The target is the urease accessory protein UreE from Caulobacter.

Target sequence: MSKTSPPKPPQAPSVLFRREIEAAIAGGASAKKMTLRLTLNDGRRLRRDDTVPLEQISYRGGEMHFLGVRVLEGGVAVSVLDQSPRA

Starting minibinder: QTRRERHMRFLRVMKEQFKDRPAAEKMMEFLNELETVIRALLDAGEPDLDEQLLAMVREQIRLAEQAGDPDLTRELRDLEANLEYFIRRNQ

Backbone model:
Amino acid sequence: MSKTSPPKPPQAPSVLFRREIEAAIAGGASAKKMTLRLTLNDGRRLRRDDTVPLEQISYRGGEMHFLGVRVLEGGVAVSVLDQSPRA
Amino acid sequence: QTRRERHMRFLRVMKEQFKDRPAAEKMMEFLNELETVIRALLDAGEPDLDEQLLAMVREQIRLAEQAGDPDLTRELRDLEANLEYFIRRNQ
Repeated sequence: MSKTSPPKPPQAPSVLFRREIEAAIAGGASAKKMTLRLTLNDGRRLRRDDTVPLEQISYRGGEMHFLGVRVLEGGVAVSVLDQSPRA
Repeated sequence: QTRRERHMRFLRVMKEQFKDRPAAEKMMEFLNELETVIRALLDAGEPDLDEQLLAMVREQIRLAEQAGDPDLTRELRDLEANLEYFIRRNQ
């Protein structure tokens, strides 16, 4: 049974979502009004990613923030930047 | 990046984070005390530096709770979480 080449690993969550957060802020969104909703696997990858500058991760009220955006792990099948303009 | 450089960067990041938040004066005082201890323990080559730092933060939390200072208590718990993250990412 021949095997196809394995797919390339997806971009690290830090790389993908830094771009999305920066683009959203450039478009007028506020970091305080966004939520980064990560799968459990992507959340673990972000926490372990030693290429992320220390300045970009902080814990406030027991919650991780990436670039000022609150991070929620789990409850999604695909990681997404939730830019809901209001709640 | 050396152990000294990582710890000095952590302190700088914490000072910037907490300087504009509640209880800033007491937090800056404590972070300066932490810096003094970190430098002394690094100069001494202490292998359990991070364990000692975490113990210092936890003791300060206890003292803030005893003093009935809820703003300081919350800020110190955030410092504890940031320190735990720092320690874990460097293991």

All structures here are computer models, and all effects on binding are predicted from them, not measured.

The first mutant changes binder Tyr85 to Val and Arg89 to Gly, and is predicted to be severely damaging relative to the starting design, which serves as the reference until a mutant improves on it. Both positions lie on helix 4. In the reference, Tyr85 rests against target Leu54, Ile57 and Tyr59, while Arg89 hydrogen bonds to the backbone of target Asp50 and Val52 and touches Leu54. The mutant cannot be placed reliably on the target. Its small residues probably cannot span that surface, and glycine may also loosen the helix, but the two mutations cannot be judged separately.

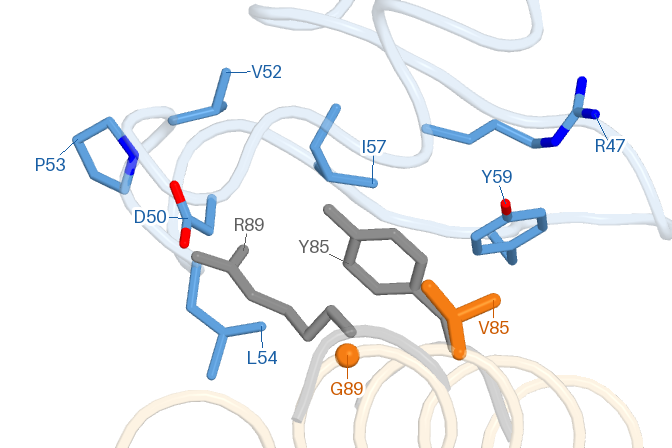
Tyr85 to Val and Arg89 to Gly, overlaid on the reference pose near target Asp50, Val52, Leu54, Ile57 and Tyr59, with old side chains gray, new ones orange and target residues blue. Dashes in these pictures mark polar contacts in a single prediction; the description keeps to bonds found in a majority of the models.

Changing Ala81 to Leu and Tyr85 to Ile, both on helix 4, is predicted to be neutral. Leu81 keeps the contact with target Tyr59 and extends to Gly62, whereas Ile85 holds only Tyr59 and gives up Leu54 and Ile57. Elsewhere, binder Gln17 and Arg21 gain hydrogen bonds to the target backbone, and binder Asn82 leaves Tyr59. Gains and losses may roughly cancel, and the reference is unchanged.

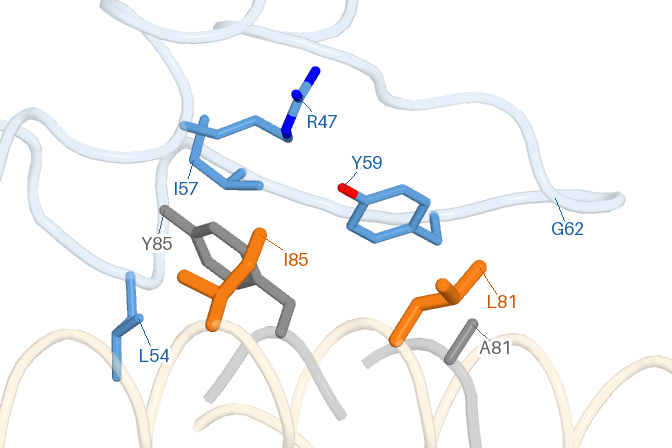
Ala81 to Leu and Tyr85 to Ile, with target Leu54, Ile57, Tyr59 and Gly62.

On helix 1, the pair Arg9 to His and Leu11 to Val is favored by the calculation. Arg9 forms a salt bridge with target Glu55, and the shorter His9 hydrogen bonds to the same residue. Position 11 has no lasting contact with the target as either leucine or valine. These contacts do not readily explain the gain, and neither mutation can take the credit alone. Both are carried into the new reference.

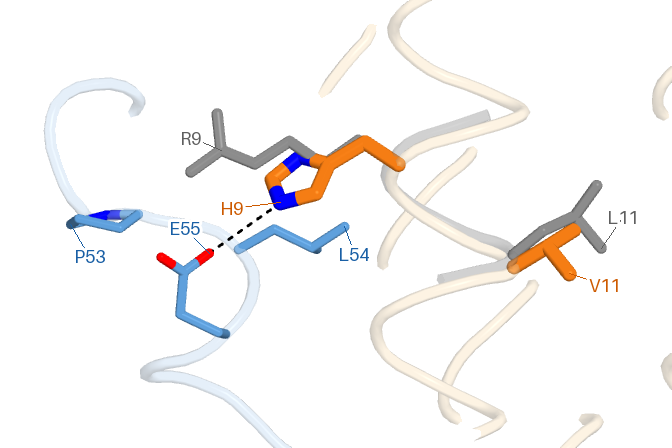
Arg9 to His and Leu11 to Val, with target Pro53, Leu54 and Glu55.

Mutating the neighboring Phe10 to Leu has a positive predicted effect. Either side chain lies against target Leu54, but the interface changes further along. Binder Gln17 now hydrogen bonds to the backbone of target Ile57 and touches Ser58, and binder Arg21 bonds to the backbone of target Tyr59 as binder Asn82 ceases to. The smaller leucine may let helix 1 and the following loop settle better against this target strand. This mutant becomes the reference.

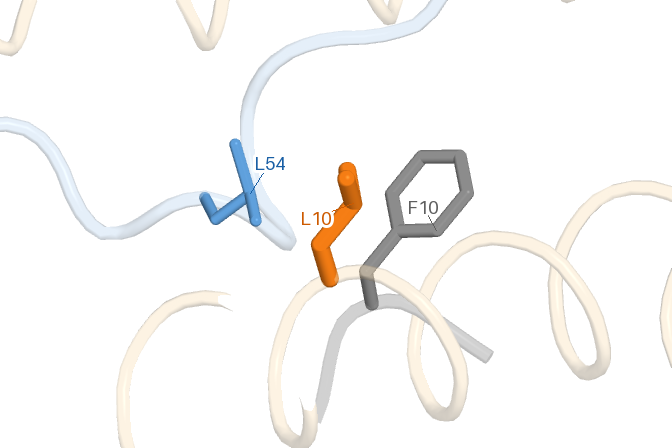
Phe10 to Leu beside target Leu54.

With Phe86 to Lys on helix 4, the design is expected to be a weaker binder. Lysine still touches target Leu54, as the ring does, but binder Arg89 loses its hydrogen bond to the backbone of target Asp50. A flexible, charged side chain is probably a poorer partner for leucine, and it may also disturb the nearby arginine. Phe86 stays.

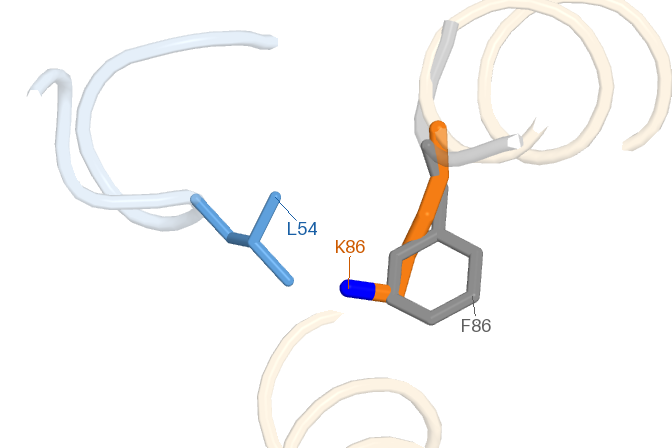
Phe86 to Lys beside target Leu54.

The combination of His9 to Phe and Asp78 to Phe is strongly disfavored by the calculation. In the reference, His9 touches target Leu54 and hydrogen bonds to Glu55. Asp78, on helix 4, sits against target Tyr59 and Arg60 and hydrogen bonds to the backbone of Gly61 and Gly62. A phenyl ring can make none of these hydrogen bonds, which may be why the modelling finds no convincing bound arrangement. Either mutation could be responsible.

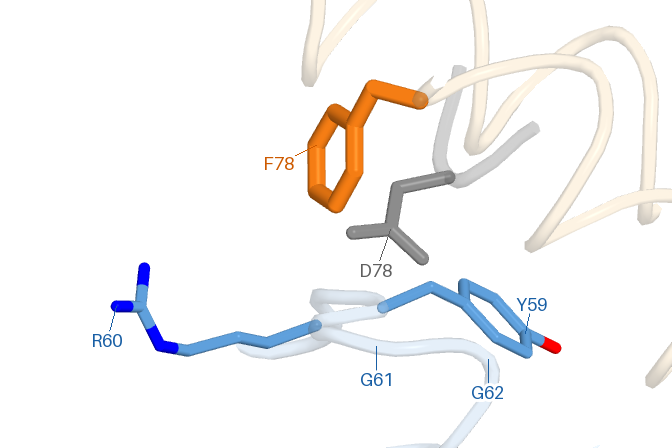
Asp78 to Phe, with target Tyr59, Arg60, Gly61 and Gly62.

Shortening Gln17 to Ser on helix 1 is predicted to be deleterious. Glutamine reaches the backbone of target Ile57 and lies against Ser58, whereas serine only grazes Ser58. It is still polar but apparently too short to bond to the strand. Binder Tyr85 and Arg89 also lose packing against target Met64 and Asp50, respectively, although binder Asn82 recovers its bond to target Tyr59.

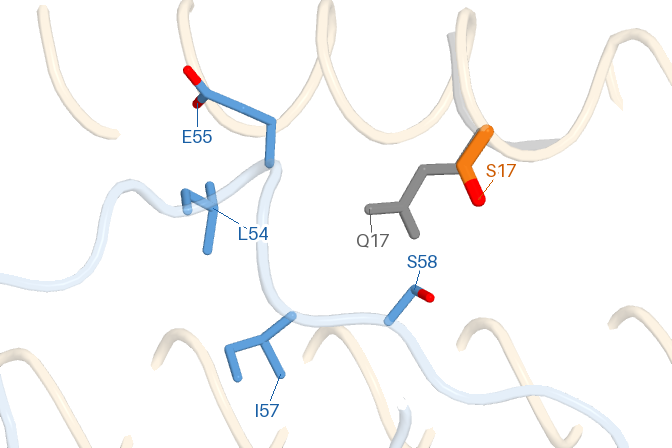
Gln17 to Ser, with target Leu54, Glu55, Ile57 and Ser58.

For Leu10 to Met together with Asp78 to Glu, the predicted effect is strongly negative. Met10 keeps the contact with target Leu54. Glu78 retains target Arg60 and the Gly61 hydrogen bond, but loses Tyr59 and the bond to Gly62. The bonds from binder Gln17 and Arg21 to the target strand also disappear. Since the charge is conserved, the extra length at position 78 may be a poor fit for the glycine loop, though methionine could contribute too.

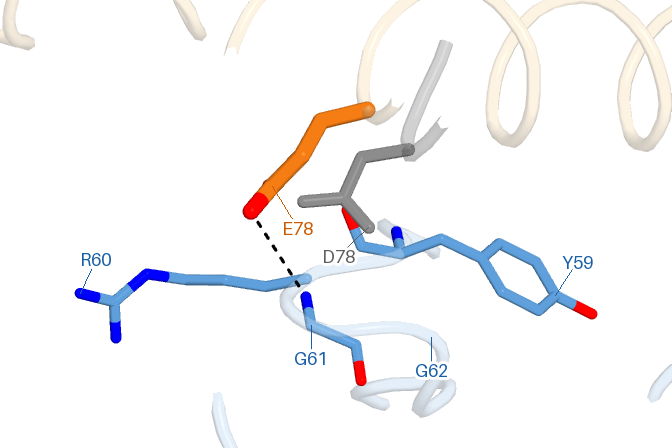
Asp78 to Glu, with the target segment from Tyr59 to Gly62.

A mutant carrying Phe86 to Val and Arg89 to Ala is expected to be a much weaker binder. Val86 still meets target Leu54. Ala89, however, only brushes target Arg47, Arg48 and Asp50, and the arginine's hydrogen bonds to the Asp50 and Val52 backbone are gone. Arginine is well suited to reaching backbone carbonyls in a loop. Its loss is the likely cause, as it may be in the first mutant, but in both cases a second mutation accompanies it.

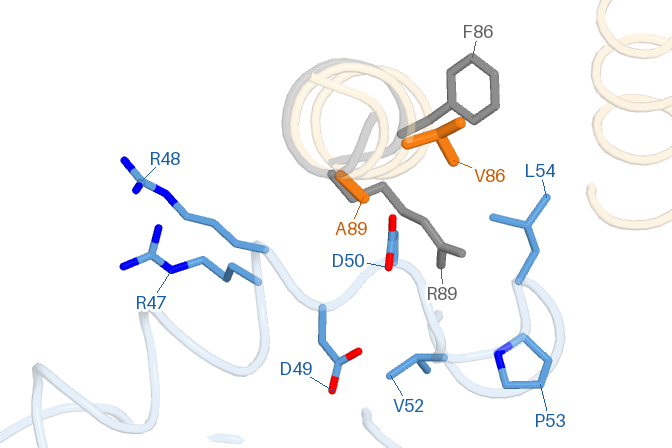
Phe86 to Val and Arg89 to Ala, with target Arg47, Arg48, Asp50, Val52 and Leu54.

Arg21 to Glu in the binder loop, paired with Ala81 to Thr, is disfavored by the calculation. Arg21 lies close to the like charge of target Arg60, and Glu21 turns this into a salt bridge, at the cost of the hydrogen bond to the Tyr59 backbone. Binder Gln17 shifts from target Ile57 and Ser58 to Tyr59 and Arg60. Thr81 stays against Tyr59, while binder Asp78 loses that contact. The backbone bonding pattern may matter more than charge pairing here, although threonine's share is unknown.

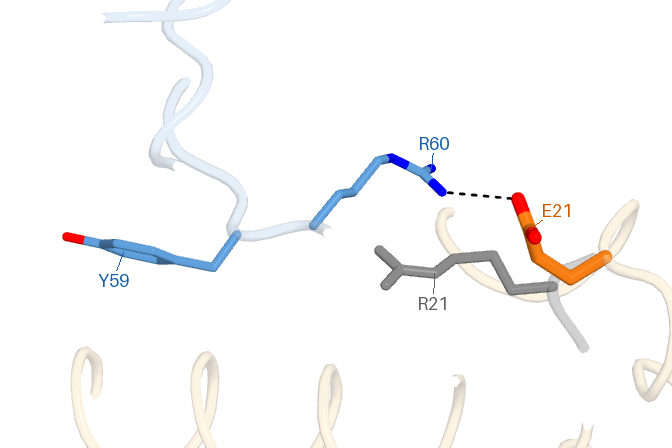
Arg21 to Glu beside target Tyr59 and Arg60.

When Arg21 to Glu is combined instead with Asp78 to Glu, the result is predicted to be highly deleterious. The salt bridge with target Arg60 forms again, and binder Gln17 makes the same shift. Glu78 once more lacks the Tyr59 contact and the Gly62 bond. Both mutants containing Glu78 fare very poorly with different partner mutations, which strengthens the inference that length matters at this position.

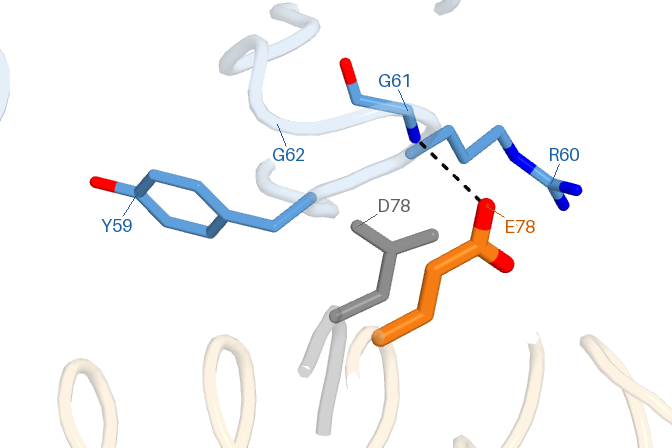
Asp78 to Glu in this pairing, with target Tyr59, Arg60, Gly61 and Gly62.

Enlarging Gln17 to Tyr is predicted to be damaging. The ring lies against target Ser58 but does not reproduce the hydrogen bond to Ile57. Binder Arg21 also loses its bond to target Tyr59, and binder Asp78 lets go of Tyr59 and Gly62. With both a smaller and a larger replacement disfavored, the position appears to need glutamine's particular reach and amide group.

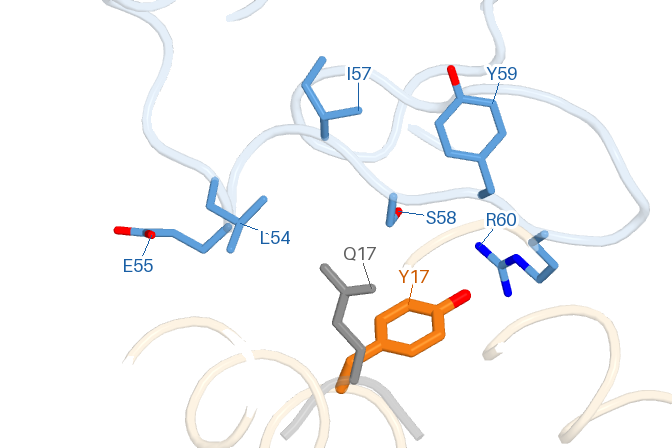
Gln17 to Tyr, with target Ile57, Ser58, Tyr59 and Arg60.

The predicted effect of Arg21 to Pro is negative. Proline makes no sustained contact with the target, so the Tyr59 backbone bond and the packing against Arg60 are both lost. Binder Gln17 again moves from target Ile57 to Tyr59. This single mutation suggests that the arginine's contacts outweigh any repulsion from Arg60, though proline may also reshape the binder loop.

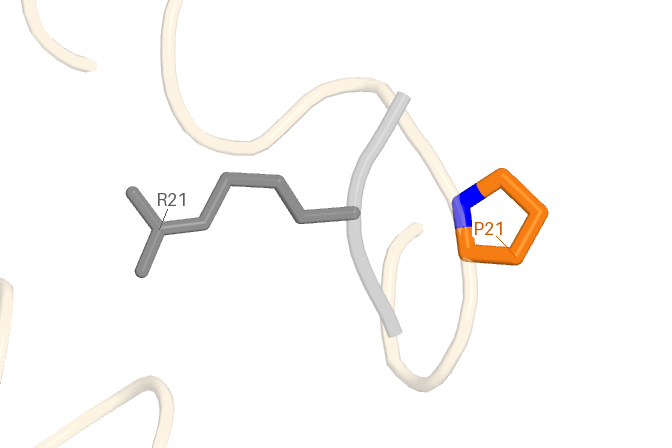
Arg21 to Pro, with the reference binder overlaid on the mutant's pose and no target residue near enough to draw.

The calculation heavily disfavors Val13 to Leu combined with Asp78 to Ala. In the reference, Val13 on helix 1 fits against target Leu54 and Glu55, and Asp78 holds the glycine loop. No dependable model of the mutant complex emerges, so its contacts cannot be read. Alanine has no side-chain group to hydrogen bond with, and leucine may crowd the target helix, but their effects are not separated.

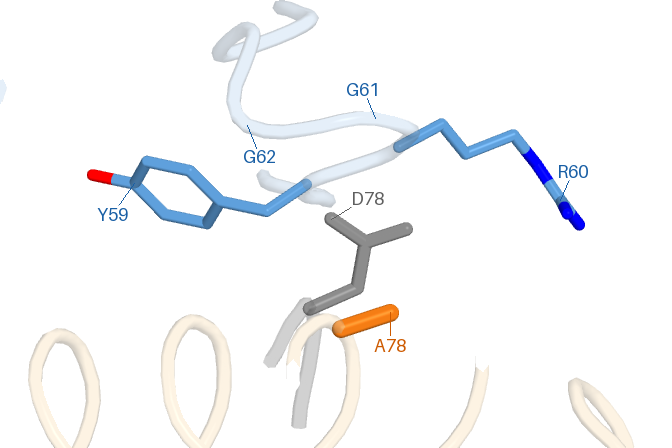
Asp78 to Ala, with target residues Tyr59 through Gly62.

Changing Asp78 to Asn and Ala81 to Met is expected to give a far weaker binder. Asn78 keeps only the hydrogen bond to target Gly61, while Met81 touches Gly62 as well as Tyr59. Binder Arg21 loses its Tyr59 bond and its packing against Arg60. Asparagine is about the size of aspartate, so the carboxylate itself may matter, although methionine could also be displacing it from the loop.

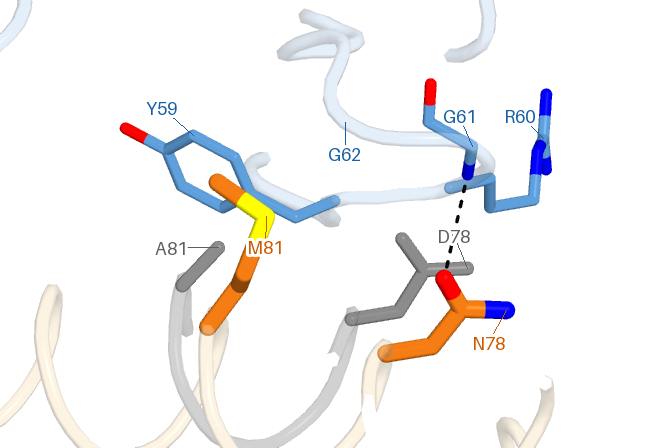
Asp78 to Asn and Ala81 to Met, with target Tyr59, Arg60, Gly61 and Gly62.

On helix 4, Asn82 to Ala together with Arg88 to Glu is predicted to be advantageous. Arg88 has no persistent target contact, whereas Glu88 forms salt bridges with target Arg47 and Arg48 and rests against the latter. Ala82 only skims target Tyr59, where asparagine makes fuller contact. Placing an acid opposite this basic patch is the likeliest source of the gain, though neither mutation is tested alone. Both are kept.

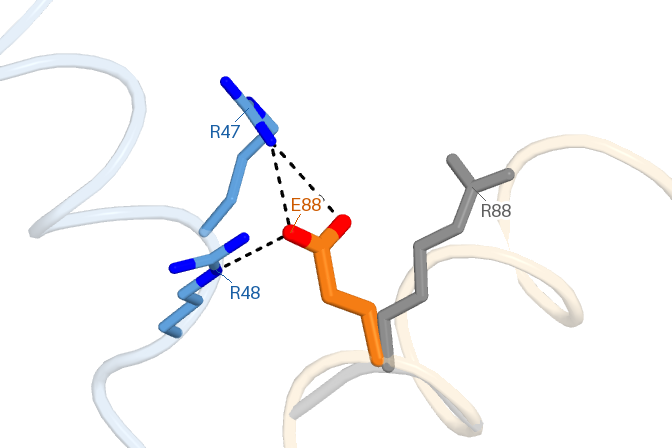
Arg88 to Glu beside target Arg47 and Arg48.

This mutant is the best of the series and is predicted to be a much stronger binder than the starting design, with a confidently modelled interface. It carries Arg9 to His, Phe10 to Leu, Leu11 to Val, Asn82 to Ala and Arg88 to Glu.

Final sequence: QTRRERHMHLVRVMKEQFKDRPAAEKMMEFLNELETVIRALLDAGEPDLDEQLLAMVREQIRLAEQAGDPDLTRELRDLEAALEYFIERNQ

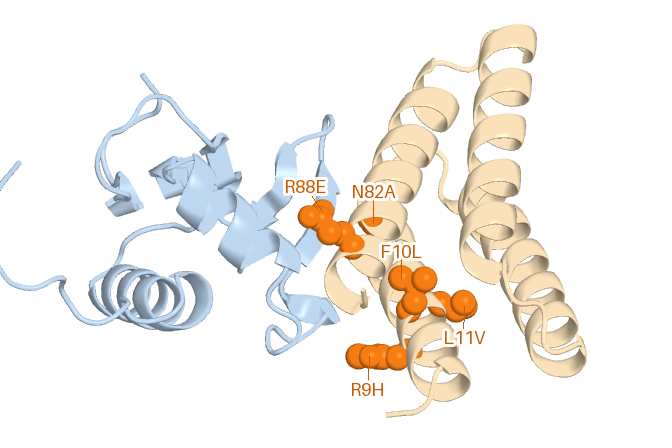
The whole final complex, with the target pale blue, the binder pale orange and side chains that differ from the start as orange spheres.

The predictions favor a binder that covers target Leu54 and Tyr59 with nonpolar surface and hydrogen bonds to the exposed backbone around them. Binder Leu10, Val13, Ala81 and Tyr85 supply the packing. Leucine is preferred to phenylalanine at position 10, and the tyrosine at 85 spans target Arg47, Leu54, Ile57, Tyr59 and Met64, although isoleucine is tolerated there alongside Leu81 in the starting design. The backbone bonds call for polar side chains of suitable reach: glutamine at 17 for target Ile57, arginine at 21 for Tyr59, aspartate at 78 for Gly61 and Gly62, and arginine at 89 for Asp50 and Val52. The calculation also favors histidine at 9 facing target Glu55 and glutamate at 88 facing Arg47 and Arg48, each as part of a double mutation.

The changes most to avoid are replacements of binder Asp78 or Arg89, since every mutant lacking either is strongly disfavored, though always with another mutation present. Lysine at 86, serine or tyrosine at 17 and proline at 21 are each disfavored alone. An added contact is not enough to justify a mutation: the salt bridge from binder Glu21 to target Arg60 appears only in disfavored mutants, and the bond from binder Asn82 to target Tyr59 returns in many of them. The predictions favor new charge pairs where the existing backbone hydrogen bonds stay intact.